# Changing a minibinder against a Colletotrichum WD-like domain-containing protein

The starting design is a 64-residue minibinder that rests its first and third helices against a mostly helical surface of its target, a WD-like domain-containing protein from Colletotrichum.

Target sequence: MQLNSLTLALAAGFATNVQGAAVLAPRNETEPVLIYSRVVEAGTLDYWGFTSEPSNTFDWDAAWKNQASWPPVASPVGSEANAQCGSNNVFCSDTNGAPTDLCKRLVNTLLNNRGVIVPSNVNGISLTSDRSICWIGWRDTIINMPQGNLIDAAAATIGKCGSADAVSGWAENVNLNNICSRQCLSDRLGCW

Starting binder sequence: MSDLTIAELIRRVLAKLAEEGAEAFGPAEIAEYRRAIDERASQSSEDDRRYLRVLLDIVEESNQ

Predicted starting complex, target first:
């Protein structure tokens, strides 16, 4: 029957003809949206997300002026707390390398401003200087995260994956305000 | 410091950074941490030693 042949051809056609485009291109993801930008000593620090929800209820100036205490990282709590949460299992990538020194400056900026609370619609922070960029991204939605929580896995990733010139990698089982998440460090947002 | 593992030293550095900031680390303390890394070379993973070195590099840069 033609429907059976057409169905077989459509399935094969989708897998064969559009596999490069459908599998690689349409991932049902939106372009990153700039949520807040701030000039800092090391360059331009940008906060990114994937929803363009209005952020007029989040007071970024207050978050920077009245920084929270960065408490010590607590063990995850809850019935399914991953025993490996906080283990920061690092994997390196050969692509999307960011300049190693710029990534260190991004982490230093987070350290000097560790009490800035990042709102839940943010999934990435970048530092841009002299046309170079370093991104730290994380996969899961984290509520009221002090940005100092990113330092631990970022330093581990730079340590394992960094060369003198470039670094790209990600960490699994990162404890971000008691949520276990993936955290990525590279020259672009993308932590899925 | 003489009894602590690299992992415990990392947590100690992170805790002090959180409570007191990078300016609380003087050059002598940073040098002591660097010696502690070298002293533990046979009992620790390279990844943990590089991790702590990156933290110390970031702290040291912040104090310059």
């Amino acid at each position: 029957m033609q429907l059976n042949s057409l169905t077989l051809a459509l399935a094969a056609g989708f897998a064969t003809n559009v596999q490069g485009a459908a599998v690689l291109a349409p991932r049902n993801e939106t372009e990153p949206v700039l949520i807040y930008s701030r000039v800092v000593e090391a360059g331009t620090l940008d906060y990114w997300g994937f929803t363009s929800e209005p952020s007029n209820t989040f007071d970024w100036d207050a978050a920077w002026k009245n920084q929270a205490s960065w408490p010590p990282v607590a063990s995850p709590v809850g019935s399914e707390a991953n025993a490996q949460c906080g283990s920061n299992n690092v994997f390196c990538s050969d692509t999307n390398g960011a300049p190693t020194d710029l990534c260190k400056r991004l982490v230093n900026t987070l350290l000097n401003n560790r009490g800035v609370i990042v709102p839940s619609n943010v999934n990435g922070i970048s530092l841009t200087s002299d046309r170079s960029i370093c991104w730290i991204g994380w996969r899961d939605t984290i509520i009221n995260m002090p940005q100092g929580n990113l330092i631990d896995a970022a330093a581990a990733t730079i340590g394992k994956c960094g060369s003198a010139d470039a670094v790209s990698g990600w960490a699994e089982n990162v404890n971000l305000n008691n949520i276990c998440s993936r955290q990525c460090l590279s020259d672009r947002l993308g932590c899925w | 410091m003489s009894d602590l593992t690299i992992a415990e030293l990392i947590r100690r550095v992170l805790a002090k950074l959180a409570e007191e900031g990078a300016e609380a680390f003087g050059p002598a303390e940073i040098a002591e941490y660097r010696r502690a890394i070298d002293e533990r070379a046979s009992q620790s993973s390279e990844d943990d030693r590089r991790y702590l070195r990156v933290l110390l590099d970031i702290v040291e840069e912040s104090n310059q």

Binder helix 3 supplies most of the interface. Its Y51, V54, L55 and I58 cover a nonpolar patch made of target V107, A155, A156 and I158. Around these, D47 and D57 form salt bridges with target K160 and K104, while R50 and S62 make hydrogen bonds. From helix 1, L17 and A18 meet target L111, W70 and R114. All structures here are predictions, and each effect on binding is judged from the modelled interface, not measured.

1. A22V leaves the ranking about where it was. The binder's loop alanine only grazes target L111, whereas valine packs against it. The added nonpolar contact brings no evident benefit, so the starting design stays.

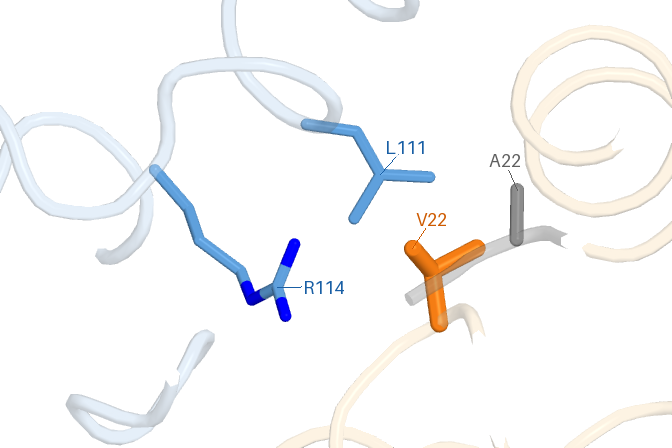
A22V beside target L111 and R114, with the old side chain gray, the new one orange and target residues blue. These views use one predicted model apiece and draw its polar contacts as dashes; the text goes by what most predictions agree on, which may be fewer bonds.

2. R50Y ranks far lower. From helix 3, arginine hydrogen-bonds to the backbone of target G159 and G162 and lies against G159 and K160. With tyrosine, the binder cannot be placed reliably. A rigid ring probably cannot match arginine's reach and hydrogen-bond donors at the end of this target helix.

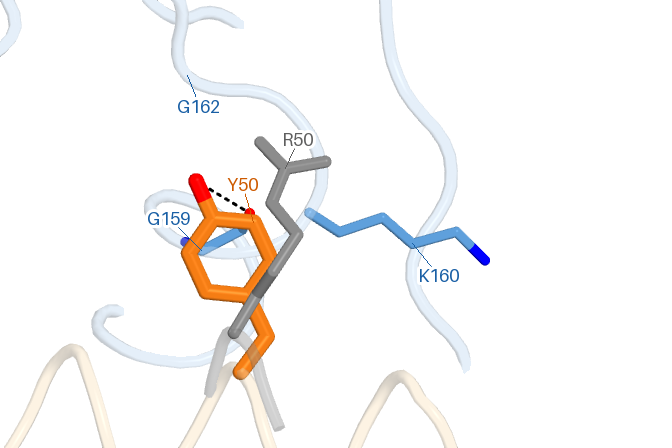
R50Y with target G159, K160 and G162.

3. V54I is predicted to be harmful. Valine sits midway along the binding face of helix 3, against target A155 and I158. The isoleucine variant has no dependable pose, so its contacts are unknown, but there may be too little room for an extra carbon.

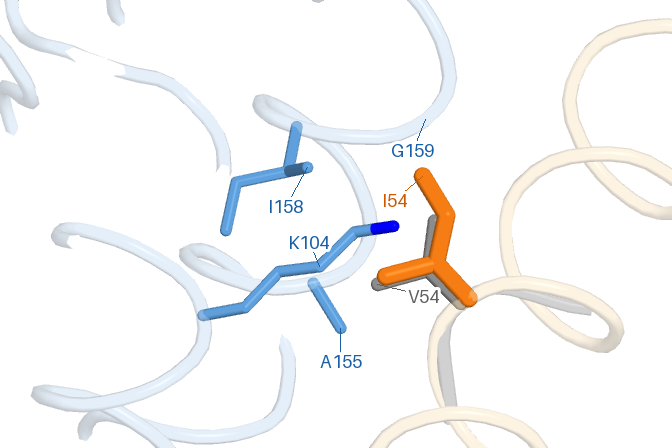
V54I, laid onto the earlier design's pose, with target K104, A155, I158 and G159.

4. E19K makes little difference and is not kept. Glutamate in helix 1 just brushes target R114, and lysine just brushes target W70. The backbone hydrogen bond from binder A18 to target R114 disappears, yet this peripheral position seems to accept either charge.

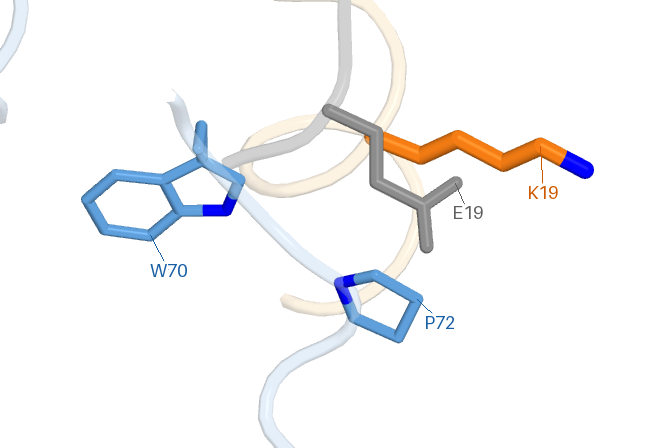
E19K near target W70 and P72.

5. K16I ranks far higher and gives the best design so far. Neither side chain at this helix 1 position makes steady contact with the target, although elsewhere binder E61 now packs against target N108. The contacts do not explain so large a gain; isoleucine may help the binder's own helices settle together.

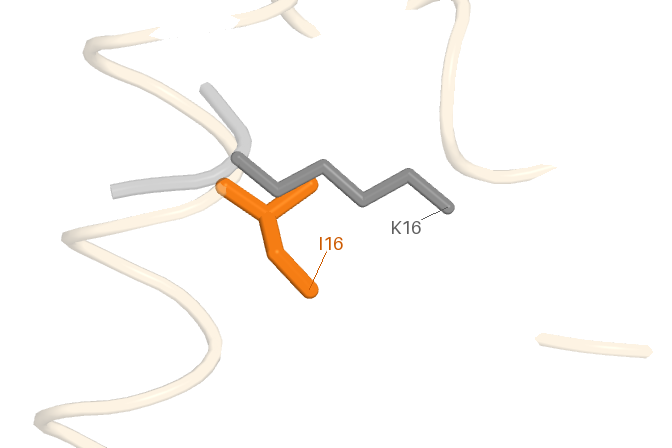
K16I, with no target residue close enough to draw.

6. L17M/A22V, made on the K16I design, is predicted to be very harmful. Methionine keeps leucine's packing with target L111 and its backbone hydrogen bond to target R114. Valine closes in on L111 too, and binder R11 gains a salt bridge with target D152. Since A22V was harmless in step 1, suspicion falls on methionine or on crowding by the pair.

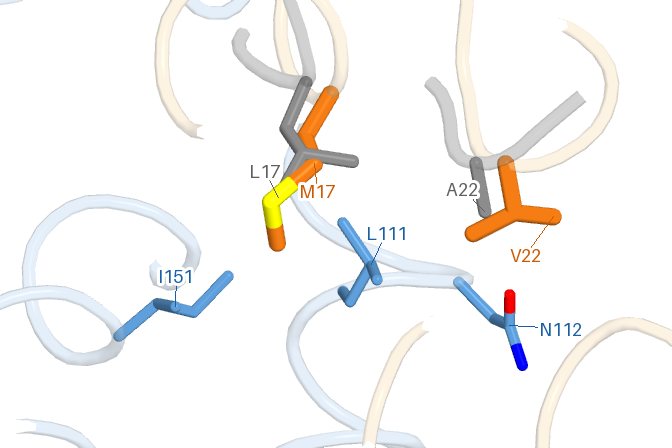
L17M/A22V with target L111, N112 and I151.

7. With A18R/R50F, the design ranks far lower. Position 18 trades a backbone hydrogen bond to target R114 for packing with target W70 and a salt bridge to D152. Phenylalanine at 50 still touches target G159 but cannot hydrogen-bond to the backbone there or at G162. That loss is a plausible cause given step 2, though neither change is tested alone.

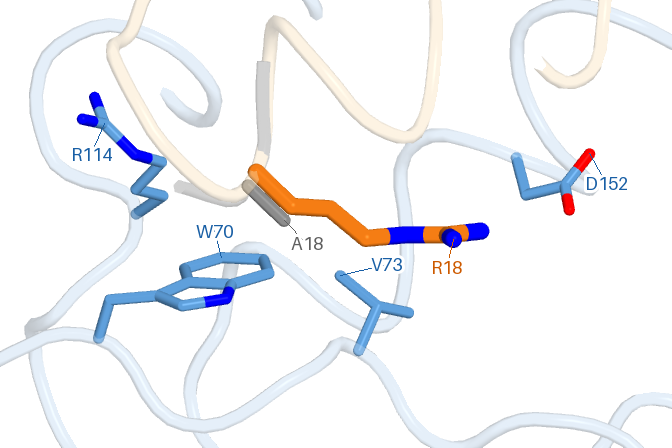
A18R with target W70, V73, R114 and D152.

8. S62H also ranks far lower. Serine, near the end of helix 3, hydrogen-bonds to target N108 and N112. Histidine bonds to and rests on N112 but lets go of N108. The small hydroxyl appears better shaped to bridge these asparagines, which lie a helical turn apart.

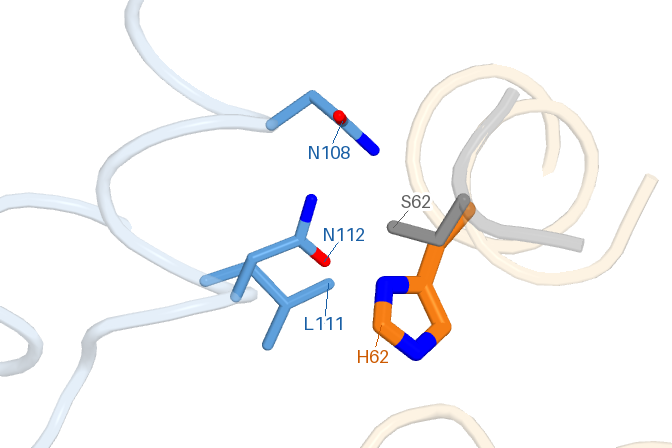
S62H with target N108, L111 and N112.

9. E61K is predicted to do substantial harm. Glutamate in helix 3 lies against target N108, while the lysine variant finds no reliable placement. Target K104 and R105 are nearby, so repulsion between positive charges is a likely reason.

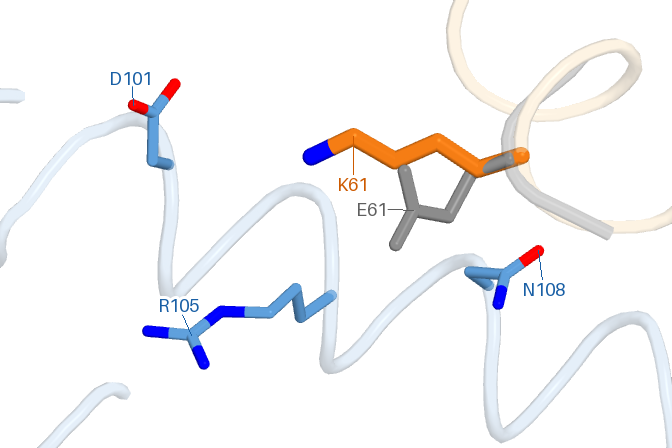
E61K with target D101, R105 and N108.

10. L17A is predicted to be helpful and joins K16I in the best design so far. Alanine retains the packing with target L111 and the backbone hydrogen bond to R114. Binder V54 now reaches target G159, and binder D57 and I58 pack against target K104. Less bulk on helix 1 may let helix 3 sit more closely.

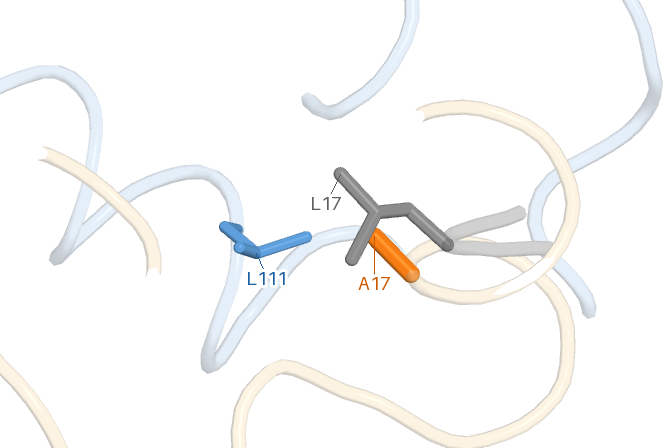
L17A beside target L111.

11. E61R ranks far below the K16I/L17A design. Where glutamate rested on target N108, arginine leaves the binder's position uncertain. Lysine and arginine have now fared alike, which strengthens the inference that positive charge is unwelcome here.

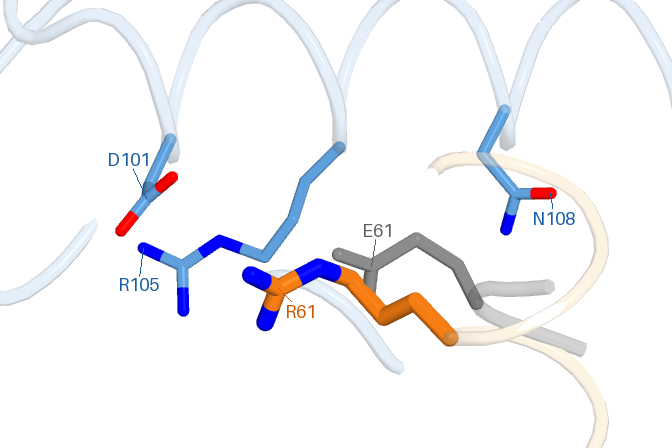
E61R with target D101, R105 and N108.

12. A17S/S62A lowers the ranking sharply. Serine at 17 keeps the backbone hydrogen bond to target R114 but no longer packs with L111. Alanine at 62 lacks the hydroxyl that bonded to target N108 and N112, and scarcely reaches them. Binder A18, V54 and E61 also lose packing with target W70, G159 and N108, respectively. Either change could be responsible.

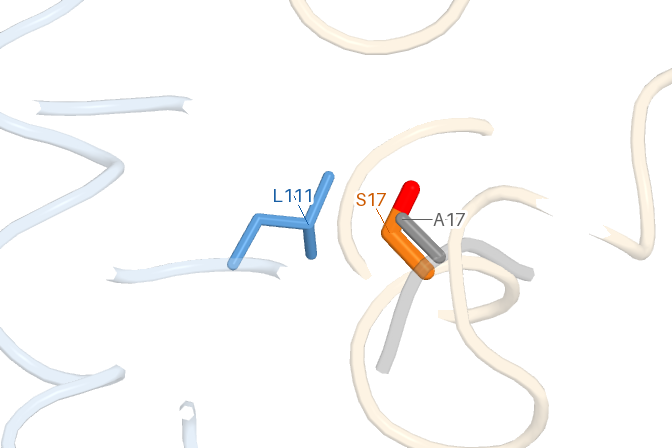
A17S beside target L111.

13. D57H is predicted to be strongly harmful. Histidine on helix 3 still leans on target K104 but lacks aspartate's salt bridge to it. Binder E61 gains a salt bridge with target R105, while V54, I58 and E61 each lose some packing. A negative charge facing target K104 appears to matter more than contact alone.

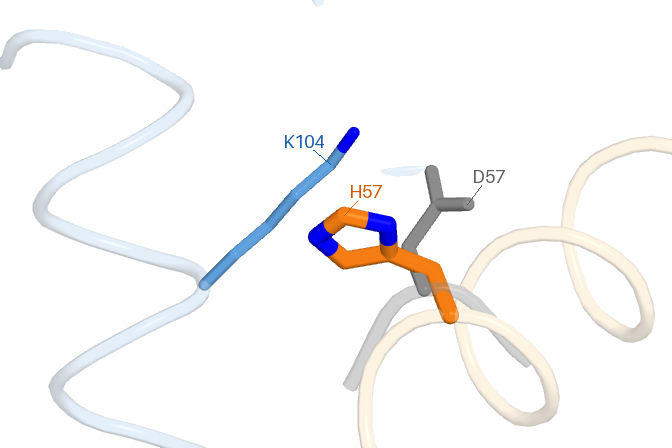
D57H beside target K104.

14. I58T ranks much lower. Isoleucine packs against target K104, V107 and N108, with a backbone hydrogen bond to N108; threonine keeps only the packing with V107 and N108. Binder Y51 gains packing with target D152, and V54 leaves target G159. The smaller, more polar threonine probably covers this patch poorly.

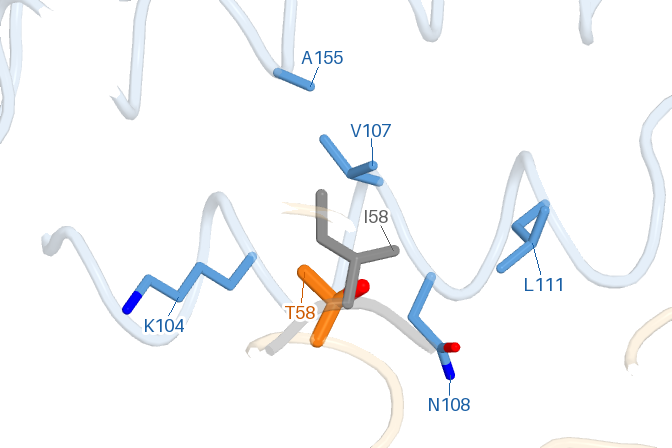
I58T with target K104, V107, N108, L111 and A155.

15. A22S ranks lower. The loop alanine lies at the fringe of target L111 and N112, and serine forms a hydrogen bond to N112. The contacts do not explain the decline, though a new hydrogen bond need not repay the cost of taking a hydroxyl out of water.

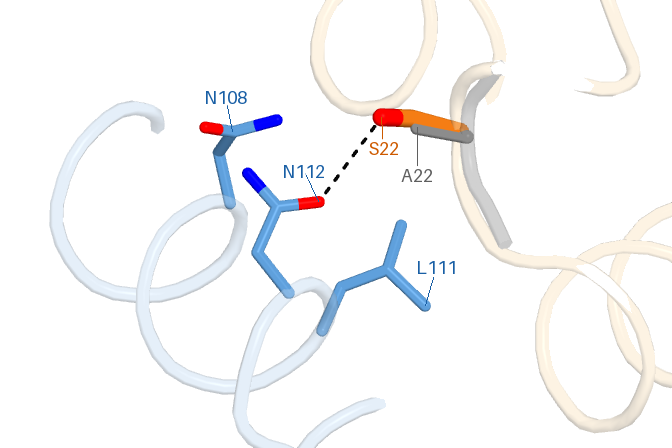
A22S with target N108, L111 and N112.

16. L14Y/E61M ranks higher, and both changes are carried forward. On helix 1, tyrosine extends leucine's contact with target D152 to I151. On helix 3, methionine extends glutamate's contact with target N108 to K104 and R105, perhaps along their nonpolar stems. Binder R11 gains a salt bridge with target D152, while Y51 loses its hydrogen bond to that residue's backbone and V54 leaves target G159. Broader packing may explain the gain, but neither change can be credited alone.

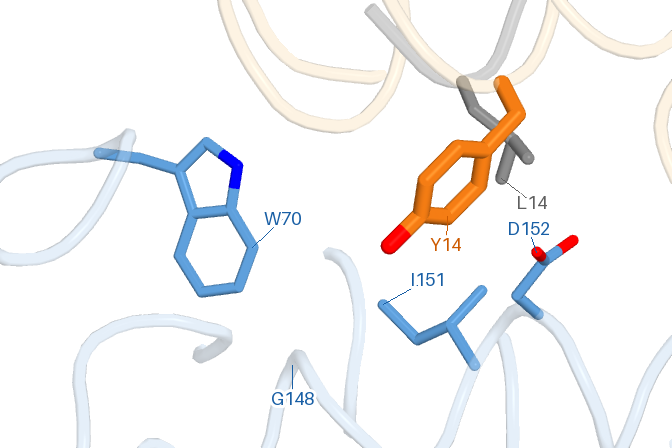
L14Y with target W70, G148, I151 and D152.

17. Y51H is predicted to be harmless but no improvement on the best design so far, so tyrosine stays. Both rings pack against target A155 and A156 and hydrogen-bond to D152. Histidine also bonds to the D152 backbone, and binder Y14 gains a bond to the backbone of target G148. Either polar ring seems to serve.

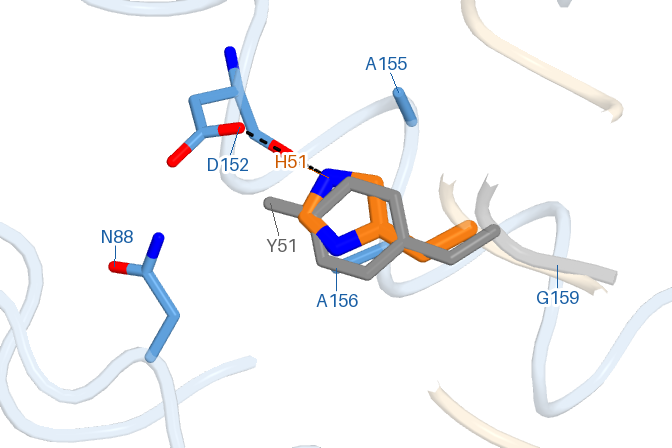
Y51H with target N88, D152, A155, A156 and G159.

The best design overall is L14Y/K16I/L17A/E61M, which ranks far higher than the start and has a confidently predicted interface.

Final binder sequence: MSDLTIAELIRRVYAIAAEEGAEAFGPAEIAEYRRAIDERASQSSEDDRRYLRVLLDIVEMSNQ

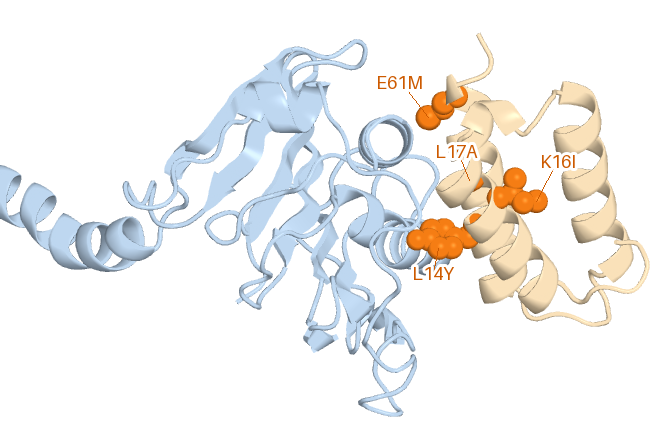
The final complex, with the target pale blue, the binder pale orange and side chains that differ from the start as orange spheres.

Against this target, the predictions favor a helix 3 with a closely fitted nonpolar centre and specific polar partners around it. Binder V54, L55 and I58 form that centre, beside a hydrogen-bonding ring at 51. Arginine at 50 bonds to the target backbone, serine at 62 bridges target N108 and N112, and aspartate at 57 pairs with target K104. Binder D47 and R11 add salt bridges, although they, like L55, were never varied.

The predictions also favor isoleucine at 16, away from the target, a small alanine at 17, and the combination of tyrosine at 14 with methionine at 61. They argue against positive charge at 61, aromatic rings at 50, extra bulk at 54 or 62, histidine at 57, and small polar residues at 22 or 58.